The target is the LSM domain protein of Staphylococcus marylandisciuri: MSFKLWEFEYKQVEMRLDNGKILKGTAFDFDDKEDNDSGYDSISIKTAGGTFDIDENRIVSIKEIK

The starting antibody Fv, with its heavy (H:) and light (L:) chains each numbered sequentially, is: VH: EVQLVESGPALVKPTQTLTLTCSFSGFSLSTSRVYVSWIRQPPGKALEWLALIVILESSDYITYSSSLKTRLTISKDTSKSQVVLTMTNMDPVDTATYYCARSGGSGPDPDKGFDLWGRGTLVTVSS VL: QPVLTQPPSASGTPGQRVTISCSGSSSKSRLRGVSWYQQVPGTAPKLLIYGKSNRASGVPDRFSGSKSATSASLAISGLQSEDEADYYCAAVAKGPDGRTVFGGGTKLTVL

Predicted structure:
Amino acid sequence: MSFKLWEFEYKQVEMRLDNGKILKGTAFDFDDKEDNDSGYDSISIKTAGGTFDIDENRIVSIKEIK
Amino acid sequence: EVQLVESGPALVKPTQTLTLTCSFSGFSLSTSRVYVSWIRQPPGKALEWLALIVILESSDYITYSSSLKTRLTISKDTSKSQVVLTMTNMDPVDTATYYCARSGGSGPDPDKGFDLWGRGTLVTVSS
Amino acid sequence: QPVLTQPPSASGTPGQRVTISCSGSSSKSRLRGVSWYQQVPGTAPKLLIYGKSNRASGVPDRFSGSKSATSASLAISGLQSEDEADYYCAAVAKGPDGRTVFGGGTKLTVL
Repeated sequence: MSFKLWEFEYKQVEMRLDNGKILKGTAFDFDDKEDNDSGYDSISIKTAGGTFDIDENRIVSIKEIK
Repeated sequence: EVQLVESGPALVKPTQTLTLTCSFSGFSLSTSRVYVSWIRQPPGKALEWLALIVILESSDYITYSSSLKTRLTISKDTSKSQVVLTMTNMDPVDTATYYCARSGGSGPDPDKGFDLWGRGTLVTVSS
Repeated sequence: QPVLTQPPSASGTPGQRVTISCSGSSSKSRLRGVSWYQQVPGTAPKLLIYGKSNRASGVPDRFSGSKSATSASLAISGLQSEDEADYYCAAVAKGPDGRTVFGGGTKLTVL
């Protein structure tokens, strides 16, 4: 599934991952697939539990909250 | 045509507060995310980024250069299509051309470059 | 925050190819959001290259960009006298703040 991850930069988001995890926090650091070793677009998320860099192929859903 | 125009005083005295306005024409600040930065350049010297406002439909995101953040405030007035920068306690070393610039172009693609610049406004800080 | 290092000057003759480097100073972190600007003295900067190698609208294809994890390069082929200008790279620092960092600039002289 392809998302427009750049539209979520600096927004509060809820992100569900392919392993069932749900992350809530501030999205930041969108990176284009051509800049990533993985070959996928990516976005980072700052949560209460830490900061995570997430490739698009791991994302089941993402939505703005608040 | 999409344009940015900086306005403000050409001369300020040391310790005074500088207020600069960036006026937009040719596009709306209210219909899509907009990244607006202020950037300055002392005569004969390099470009220095100062502040960013990301204008979002939900809420704005604001960040500042770490070395200058105690002196800077950035804000917007969507109804006037303006972004405003305030810089306190001006000093002769702050003499520079001040630019406002938009990132992200006209499309939905992520913004990584300043694709639209104002012509700049020279601010001289002299006693 | 990363410091971006550019050579202070570069030169070439008409028709030659010139490259200008842009290096991160201390980071194992990847350069992100690299962009290149041309500034003719007395004018505002003009975007040349953004992302990895995308040219801005209206920029001739003799300008090209490339990027590795820790450095970037601007190449100008078929050098012309009007290419004499200052050139800046910029990158976006990692973290939620989204800060831009500029290189120190390179003065290109066309001999």

All structures and binding effects described here are predicted by computation, and none is measured in a laboratory.

## Mutant 1: H:R33N/L:R32L

Two arginines are replaced. H:R33, in CDR-H1, hydrogen-bonds to the backbone of W6, E7 and E9 (target residues carry no prefix). L:R32, in CDR-L1, forms salt bridges with D29 and D31.

The mutant is a far poorer predicted binder, so the starting design remains the incumbent, the best so far. The model cannot place the mutant reliably, leaving no new contacts to read. Removing positive charge opposite an acidic surface is a likely cause, though the two replacements cannot be judged separately.

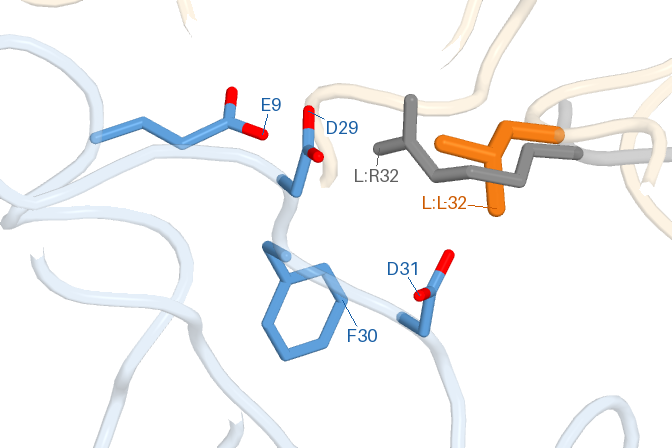
L:R32L is laid onto the earlier pose beside E9, D29, F30 and D31, with the old side chain gray, the new one orange and target residues blue. These views use one predicted model apiece and draw its polar contacts as dashes; the text follows the consensus of the predictions, so the two can differ.

## Mutant 2: H:V54I/H:L56M

Both replacements keep these CDR-H2 positions hydrophobic. H:V54 and H:L56 lie against Y10, and the leucine also reaches K11.

The calculation disfavors the pair. Isoleucine still meets Y10, but methionine retains only K11. H:Y35 loses its contacts with E9 and Y10, while L:R32 gains a salt bridge to E9. The fit around Y10 seems to depend on shape as well as hydrophobicity.

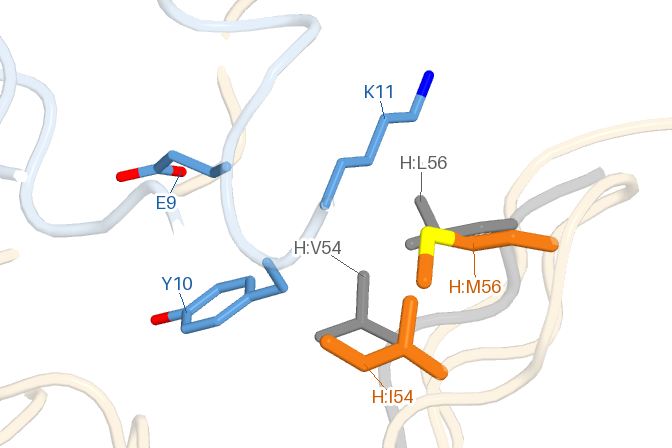
H:V54I and H:L56M are shown with target residues E9, Y10 and K11.

## Mutant 3: H:Y35N/L:A93N

Asparagine replaces H:Y35, a CDR-H1 residue that hydrogen-bonds to E9 and rests against Y10, and L:A93, which grazes D29 from CDR-L3.

This is predicted to diminish binding. H:N35 makes no lasting contact, and L:N93 remains marginal. The bond from H:R33 to the E7 backbone and the contact of H:P110 with W6 also disappear. Asparagine is probably too short to do the tyrosine's work.

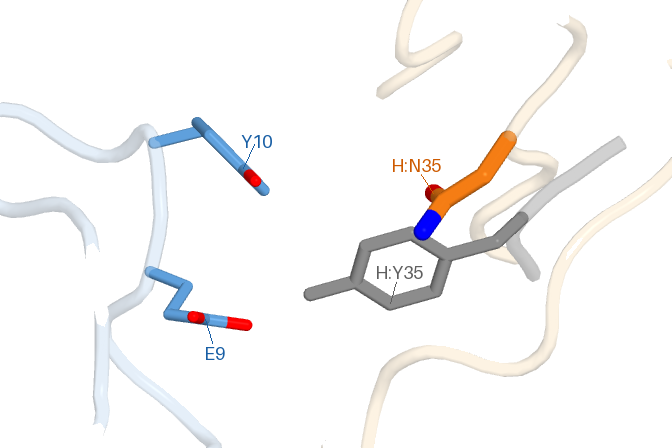
H:Y35N is shown with E9 and Y10.

## Mutant 4: H:S58Y/L:G98W

Two small residues become aromatic. H:S58, in CDR-H2, hydrogen-bonds to E64, and L:G98, in CDR-L3, just brushes Y10.

The result is a poorer predicted binder. Tyrosine lies against E64 and K66, tryptophan meets Y10, and L:R32 gains a salt bridge to E9. However, H:Y35 loses its bond to E9, H:V54 leaves Y10, and L:R32 fits less closely against D29. The added bulk may disturb more than it contributes.

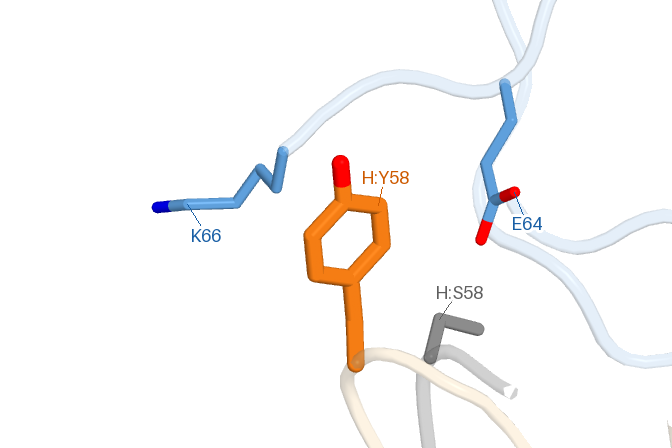
H:S58Y is shown with E64 and K66.

## Mutant 5: H:D109L/L:T100R

Leucine replaces H:D109, which only skims W6 from CDR-H3. Arginine replaces L:T100, a CDR-L3 residue with no consistent target contact.

The pair is predicted to boost binding, and this mutant becomes the incumbent. The new contacts are faint, leucine with W6 and arginine with Y10, although L:R32 now settles against D31. Both replacements make the binder more positive, which plausibly suits this acidic target, but neither can be credited alone.

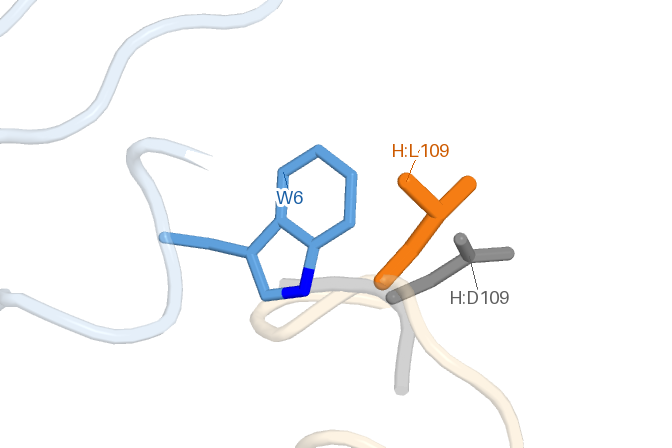
H:D109L is shown with W6.

## Mutant 6: H:S58D/L:G98A

H:S58, the hydrogen-bond partner of E64, becomes acidic, and L:G98, at the fringe of Y10, gains a methyl group.

Predicted binding is about the same, and the incumbent stays. Aspartate puts a negative charge beside E64, while alanine rests against Y10. A penalty and a gain may cancel, or both may simply matter little.

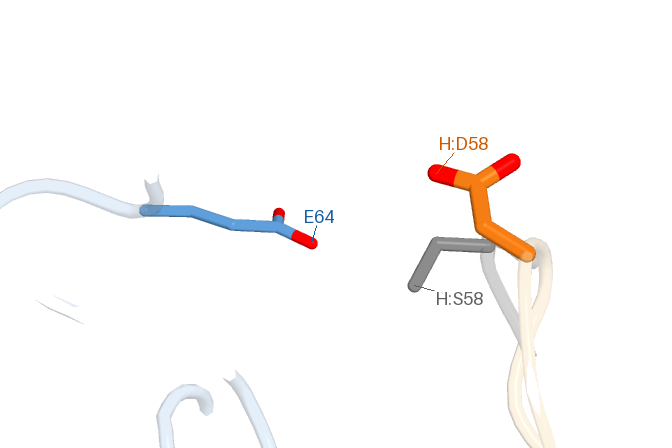
H:S58D is shown with E64.

## Mutant 7: H:Y35F/L:N54G

H:Y35 keeps the ring that meets Y10 but gives up the hydroxyl that bonds to E9. L:N54, in CDR-L2, has no stable contact at this stage and becomes glycine.

The mutant is disfavored by the calculation. Phenylalanine holds Y10 without the E9 bond, H:R33 also loses E9, and H:L56 loses Y10. The hydroxyl may help organize this patch, although added flexibility from the glycine could contribute to the loss.

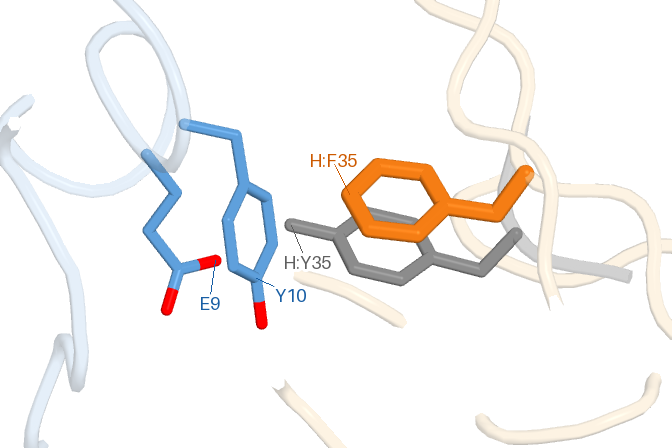
H:Y35F is shown with E9 and Y10.

## Mutant 8: H:R33Y/H:S58R

Tyrosine replaces H:R33, which lies along E7 and E9 and bonds to the E9 backbone. Arginine replaces H:S58, the partner of E64.

Binding is predicted to diminish sharply. Tyrosine touches E7 and K11 without the backbone bond, the new arginine sits against the similarly charged K66, and L:R32 loosens against D31. Net charge is unchanged, which suggests that where an arginine sits matters greatly.

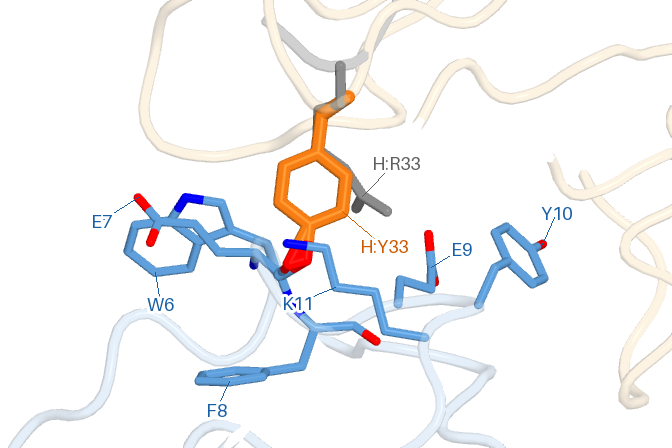
H:R33Y is shown with the target stretch from W6 to K11.

## Mutant 9: L:P96F

A single replacement puts phenylalanine at L:P96, the CDR-L3 proline resting against F28.

The calculation is essentially indifferent, and the incumbent is kept. Phenylalanine finds no steady partner, and H:R33 and H:Y35 lose contacts around E7 and E9. Meanwhile H:F28-facing contact passes to H:Y61, and L:R32 gains bonds to E9 and the F30 backbone. These rearrangements may offset one another.

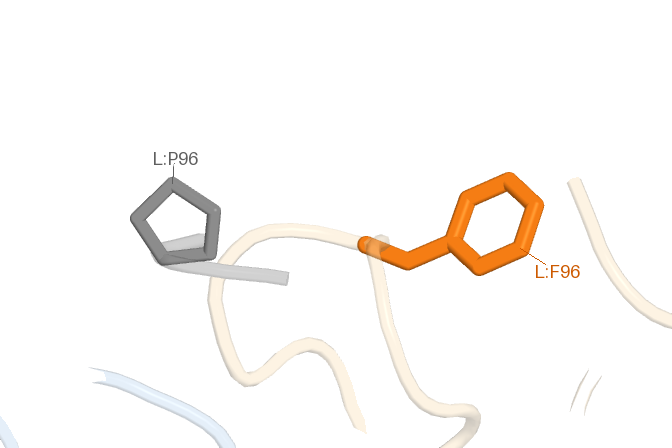
L:P96F is shown with the old binder laid onto the new pose and no target residue near enough to draw.

## Mutant 10: H:P108I/L:G95R

Isoleucine replaces H:P108, which meets W6 from CDR-H3. Arginine replaces L:G95, whose backbone hydrogen-bonds to D29 from CDR-L3.

This mutant is a poorer predicted binder. Isoleucine loses W6, and arginine only grazes F28 and D29, without the backbone bond. Proline restricts a backbone and glycine permits unusual turns, so altered loop shapes are a plausible cause.

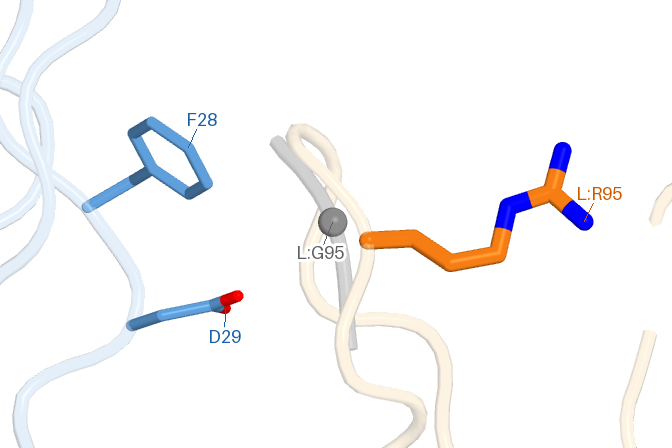
L:G95R is shown with F28 and D29.

## Mutant 11: H:Y61F

This replacement removes only the hydroxyl of H:Y61, a CDR-H2 residue lying against Y10.

The calculation favors it, and it is carried into the incumbent. Phenylalanine keeps the Y10 contact, and L:R32 gains a hydrogen bond to the F30 backbone. Unlike that of H:Y35, this hydroxyl has no modelled target partner, so removing it may spare the cost of drawing a polar group out of water.

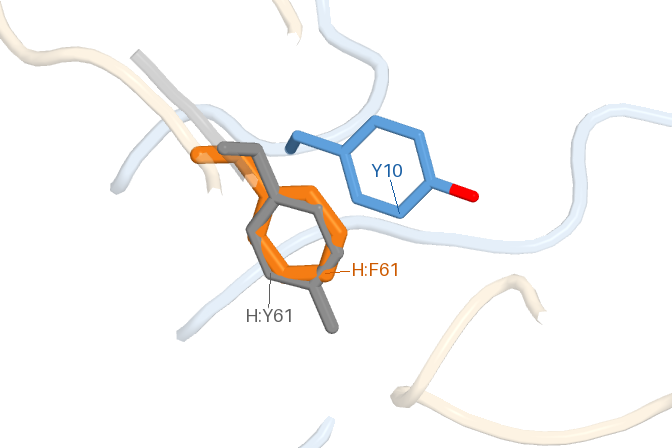
H:Y61F is shown with Y10.

## Mutant 12: H:R33N/L:G98K

Asparagine replaces H:R33, which bonds to the backbone of E7 and E9 while sitting near the positive K11. Lysine replaces L:G98, at the edge of Y10.

The pair is predicted to diminish binding. The antibody adopts a different pose, with asparagine against Y10. Lysine meets F28, forms salt bridges with D29 and D53, and hydrogen-bonds to S44. These attractive contacts apparently fail to make up for losing the arginine and the earlier arrangement.

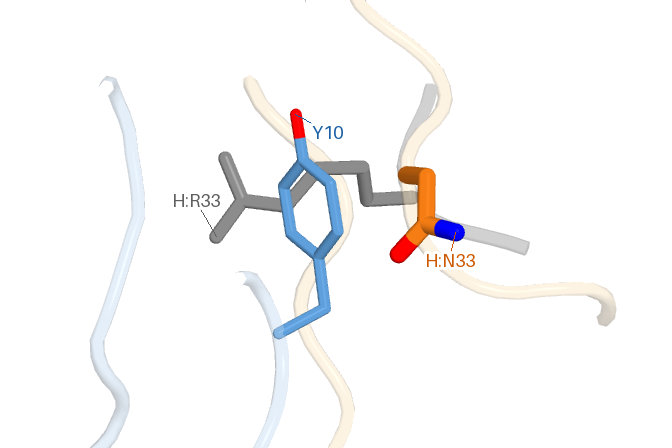
H:R33N is shown with Y10, the old binder laid onto the new pose.

## Mutant 13: H:Y35H/L:S29V

Histidine replaces H:Y35, the partner of E9 and Y10. Valine replaces L:S29, a CDR-L1 residue with no persistent contact.

The calculation strongly disfavors this mutant. Histidine keeps Y10 but misses E9, and the pose shifts. H:R33 loses contacts with E7 and E9, while H:F61 reaches T26 and F28 and L:K67 pairs with D35. Like asparagine and phenylalanine, histidine seems unable to stand in for the tyrosine hydroxyl, though none of these replacements is tested alone.

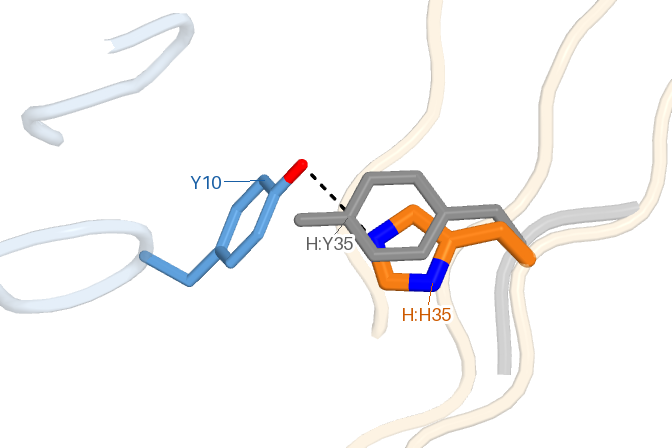
H:Y35H is shown with Y10, the old binder laid onto the new pose.

## Mutant 14: L:R32H/L:G95D

Histidine replaces L:R32, which pairs with D29 and D31 and bonds to the F30 backbone. Aspartate replaces L:G95, whose backbone bonds to D29.

The outcome is a far poorer predicted binder. Histidine touches D29 and hydrogen-bonds to D31 without salt bridges, and aspartate only brushes F28 and D29. New bonds from L:K94 to D29 and L:R100 to Y10 do not compensate. A mostly neutral histidine and an extra acid probably match this negative patch badly.

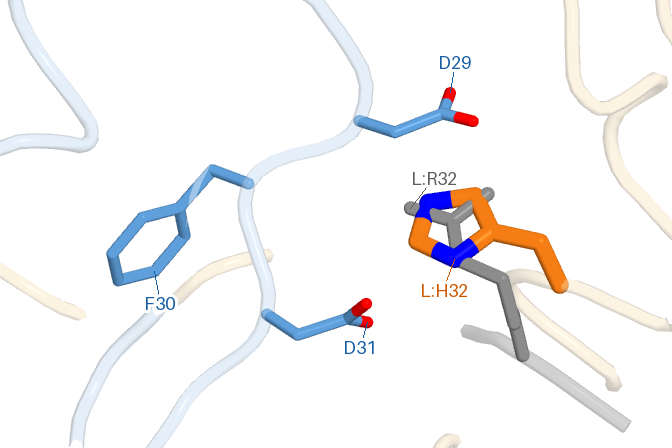
L:R32H is shown with D29, F30 and D31.

## Mutant 15: L:P96L

Leucine replaces L:P96, which in the incumbent lies against F28 and K46.

This alone is predicted to diminish binding greatly. Leucine keeps those partners and adds T26, so the contacts do not explain the result. Nor is proline simply indispensable, since phenylalanine is tolerated here in an earlier incumbent.

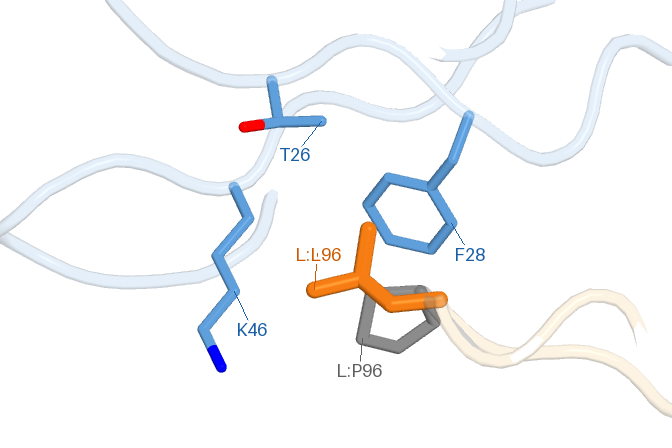
L:P96L is shown with T26, F28 and K46.

## Mutant 16: H:F61M/L:R32P

Methionine replaces H:F61 beside Y10, and proline replaces L:R32, the partner of D29, F30 and D31.

The pair is heavily disfavored by the calculation. Methionine still meets Y10, but proline scarcely reaches D31. L:R30 also loses its bond to the D35 backbone, and L:K94 its salt bridge to D53. Losing the arginine is the likeliest cause, as every mutant lacking it fares much worse.

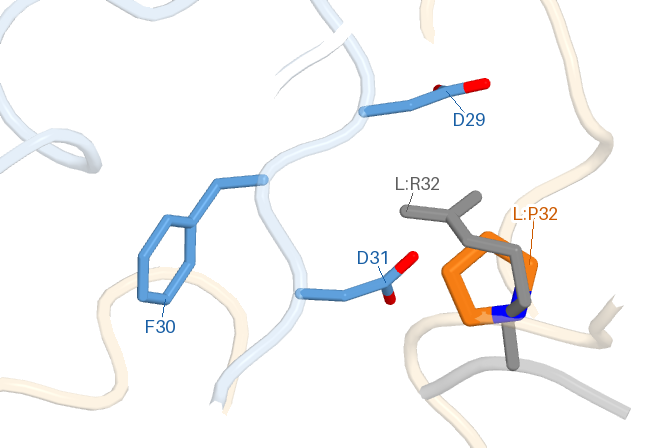
L:R32P is shown with D29, F30 and D31.

## Mutant 17: H:E57D/H:D111I

H:E57, in CDR-H2, is shortened to aspartate, and H:D111, in CDR-H3, becomes isoleucine. Neither original residue contacts the target consistently.

The mutant is a better predicted binder and becomes the incumbent. Aspartate forms a salt bridge with K11 despite lying near E64, and the L:G33 backbone gains a bond to D35. Isoleucine has no steady contact but removes a negative charge. The new bonds, the charge change or both may account for the gain.

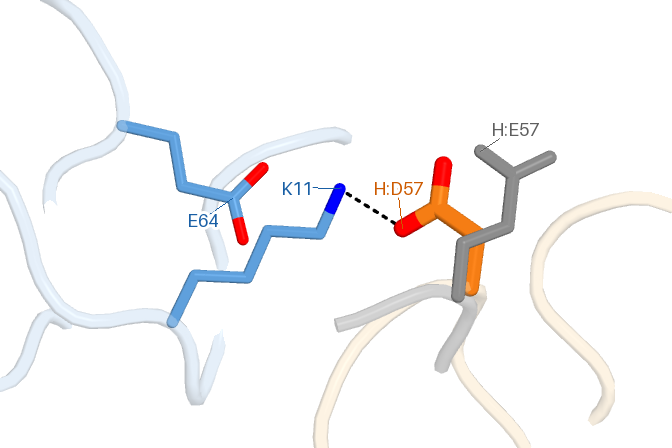
H:E57D is shown with K11 and E64.

## Mutant 18: H:V54A/H:P110G

Both replacements trim side chains. H:V54 rests against Y10, and H:P110, in CDR-H3, against W6 and F30.

The calculation disfavors the pair, and the incumbent stands. Alanine hardly reaches Y10, and glycine loses the target. H:L56 leaves K11 and H:L109 leaves W6, although H:Y35 and H:P108 gain contact with Y10 and W6, respectively. Thinner cover of the target's aromatic rings is a likely reason.

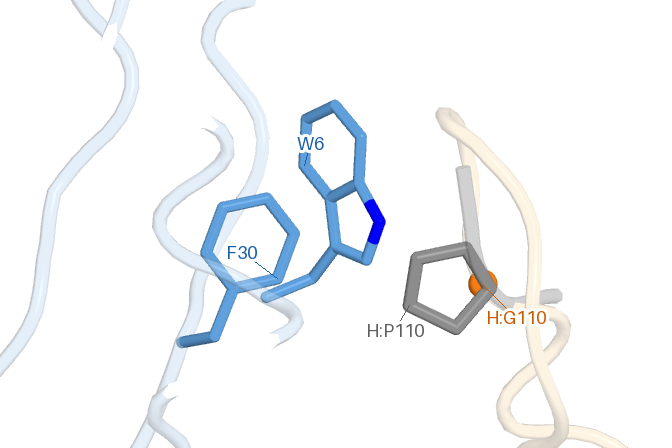
H:P110G is shown with W6 and F30.

## What the target wants

The best design overall is mutant 17, which carries H:E57D/H:Y61F/H:D109L/H:D111I/L:T100R. It is a far better predicted binder than the starting antibody, and its interface is modelled with confidence.

Its sequence is: VH: EVQLVESGPALVKPTQTLTLTCSFSGFSLSTSRVYVSWIRQPPGKALEWLALIVILDSSDFITYSSSLKTRLTISKDTSKSQVVLTMTNMDPVDTATYYCARSGGSGPLPIKGFDLWGRGTLVTVSS VL: QPVLTQPPSASGTPGQRVTISCSGSSSKSRLRGVSWYQQVPGTAPKLLIYGKSNRASGVPDRFSGSKSATSASLAISGLQSEDEADYYCAAVAKGPDGRRVFGGGTKLTVL

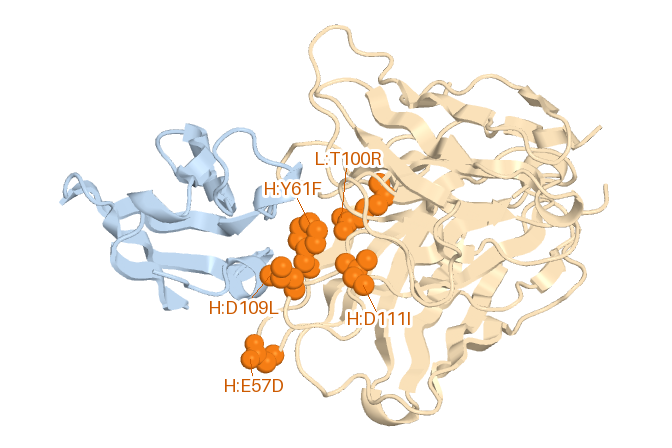
The final complex has the target in pale blue, the binder in pale orange and the side chains that differ from the start as orange spheres.

The predictions favor precisely placed arginines: L:R32 against D29 and D31, and H:R33 along the backbone of W6, E7 and E9. They also favor tyrosine at H:35, whose hydroxyl reaches E9, and glycine at L:95, whose backbone meets D29. These preferences come from paired replacements, so they rest on recurring patterns.

Around the target's aromatic residues, the calculation prefers well-fitted nonpolar side chains: H:V54, H:L56 and H:F61 at Y10, H:L109 and H:P110 at W6, and L:P96 at F28. Only H:Y61F is shown to help on its own. At the margins, the favored mutants shed acidic residues from CDR-H3, add arginine at L:100 and place a short acid at H:57 beside K11.

The predictions argue against removing the key arginines, adding bulk at H:58 and L:98 together, trimming H:V54 and H:P110 together, or putting leucine at L:96. They tend to reward changes that preserve the established contacts, and new contacts alone are a poor guide to predicted binding.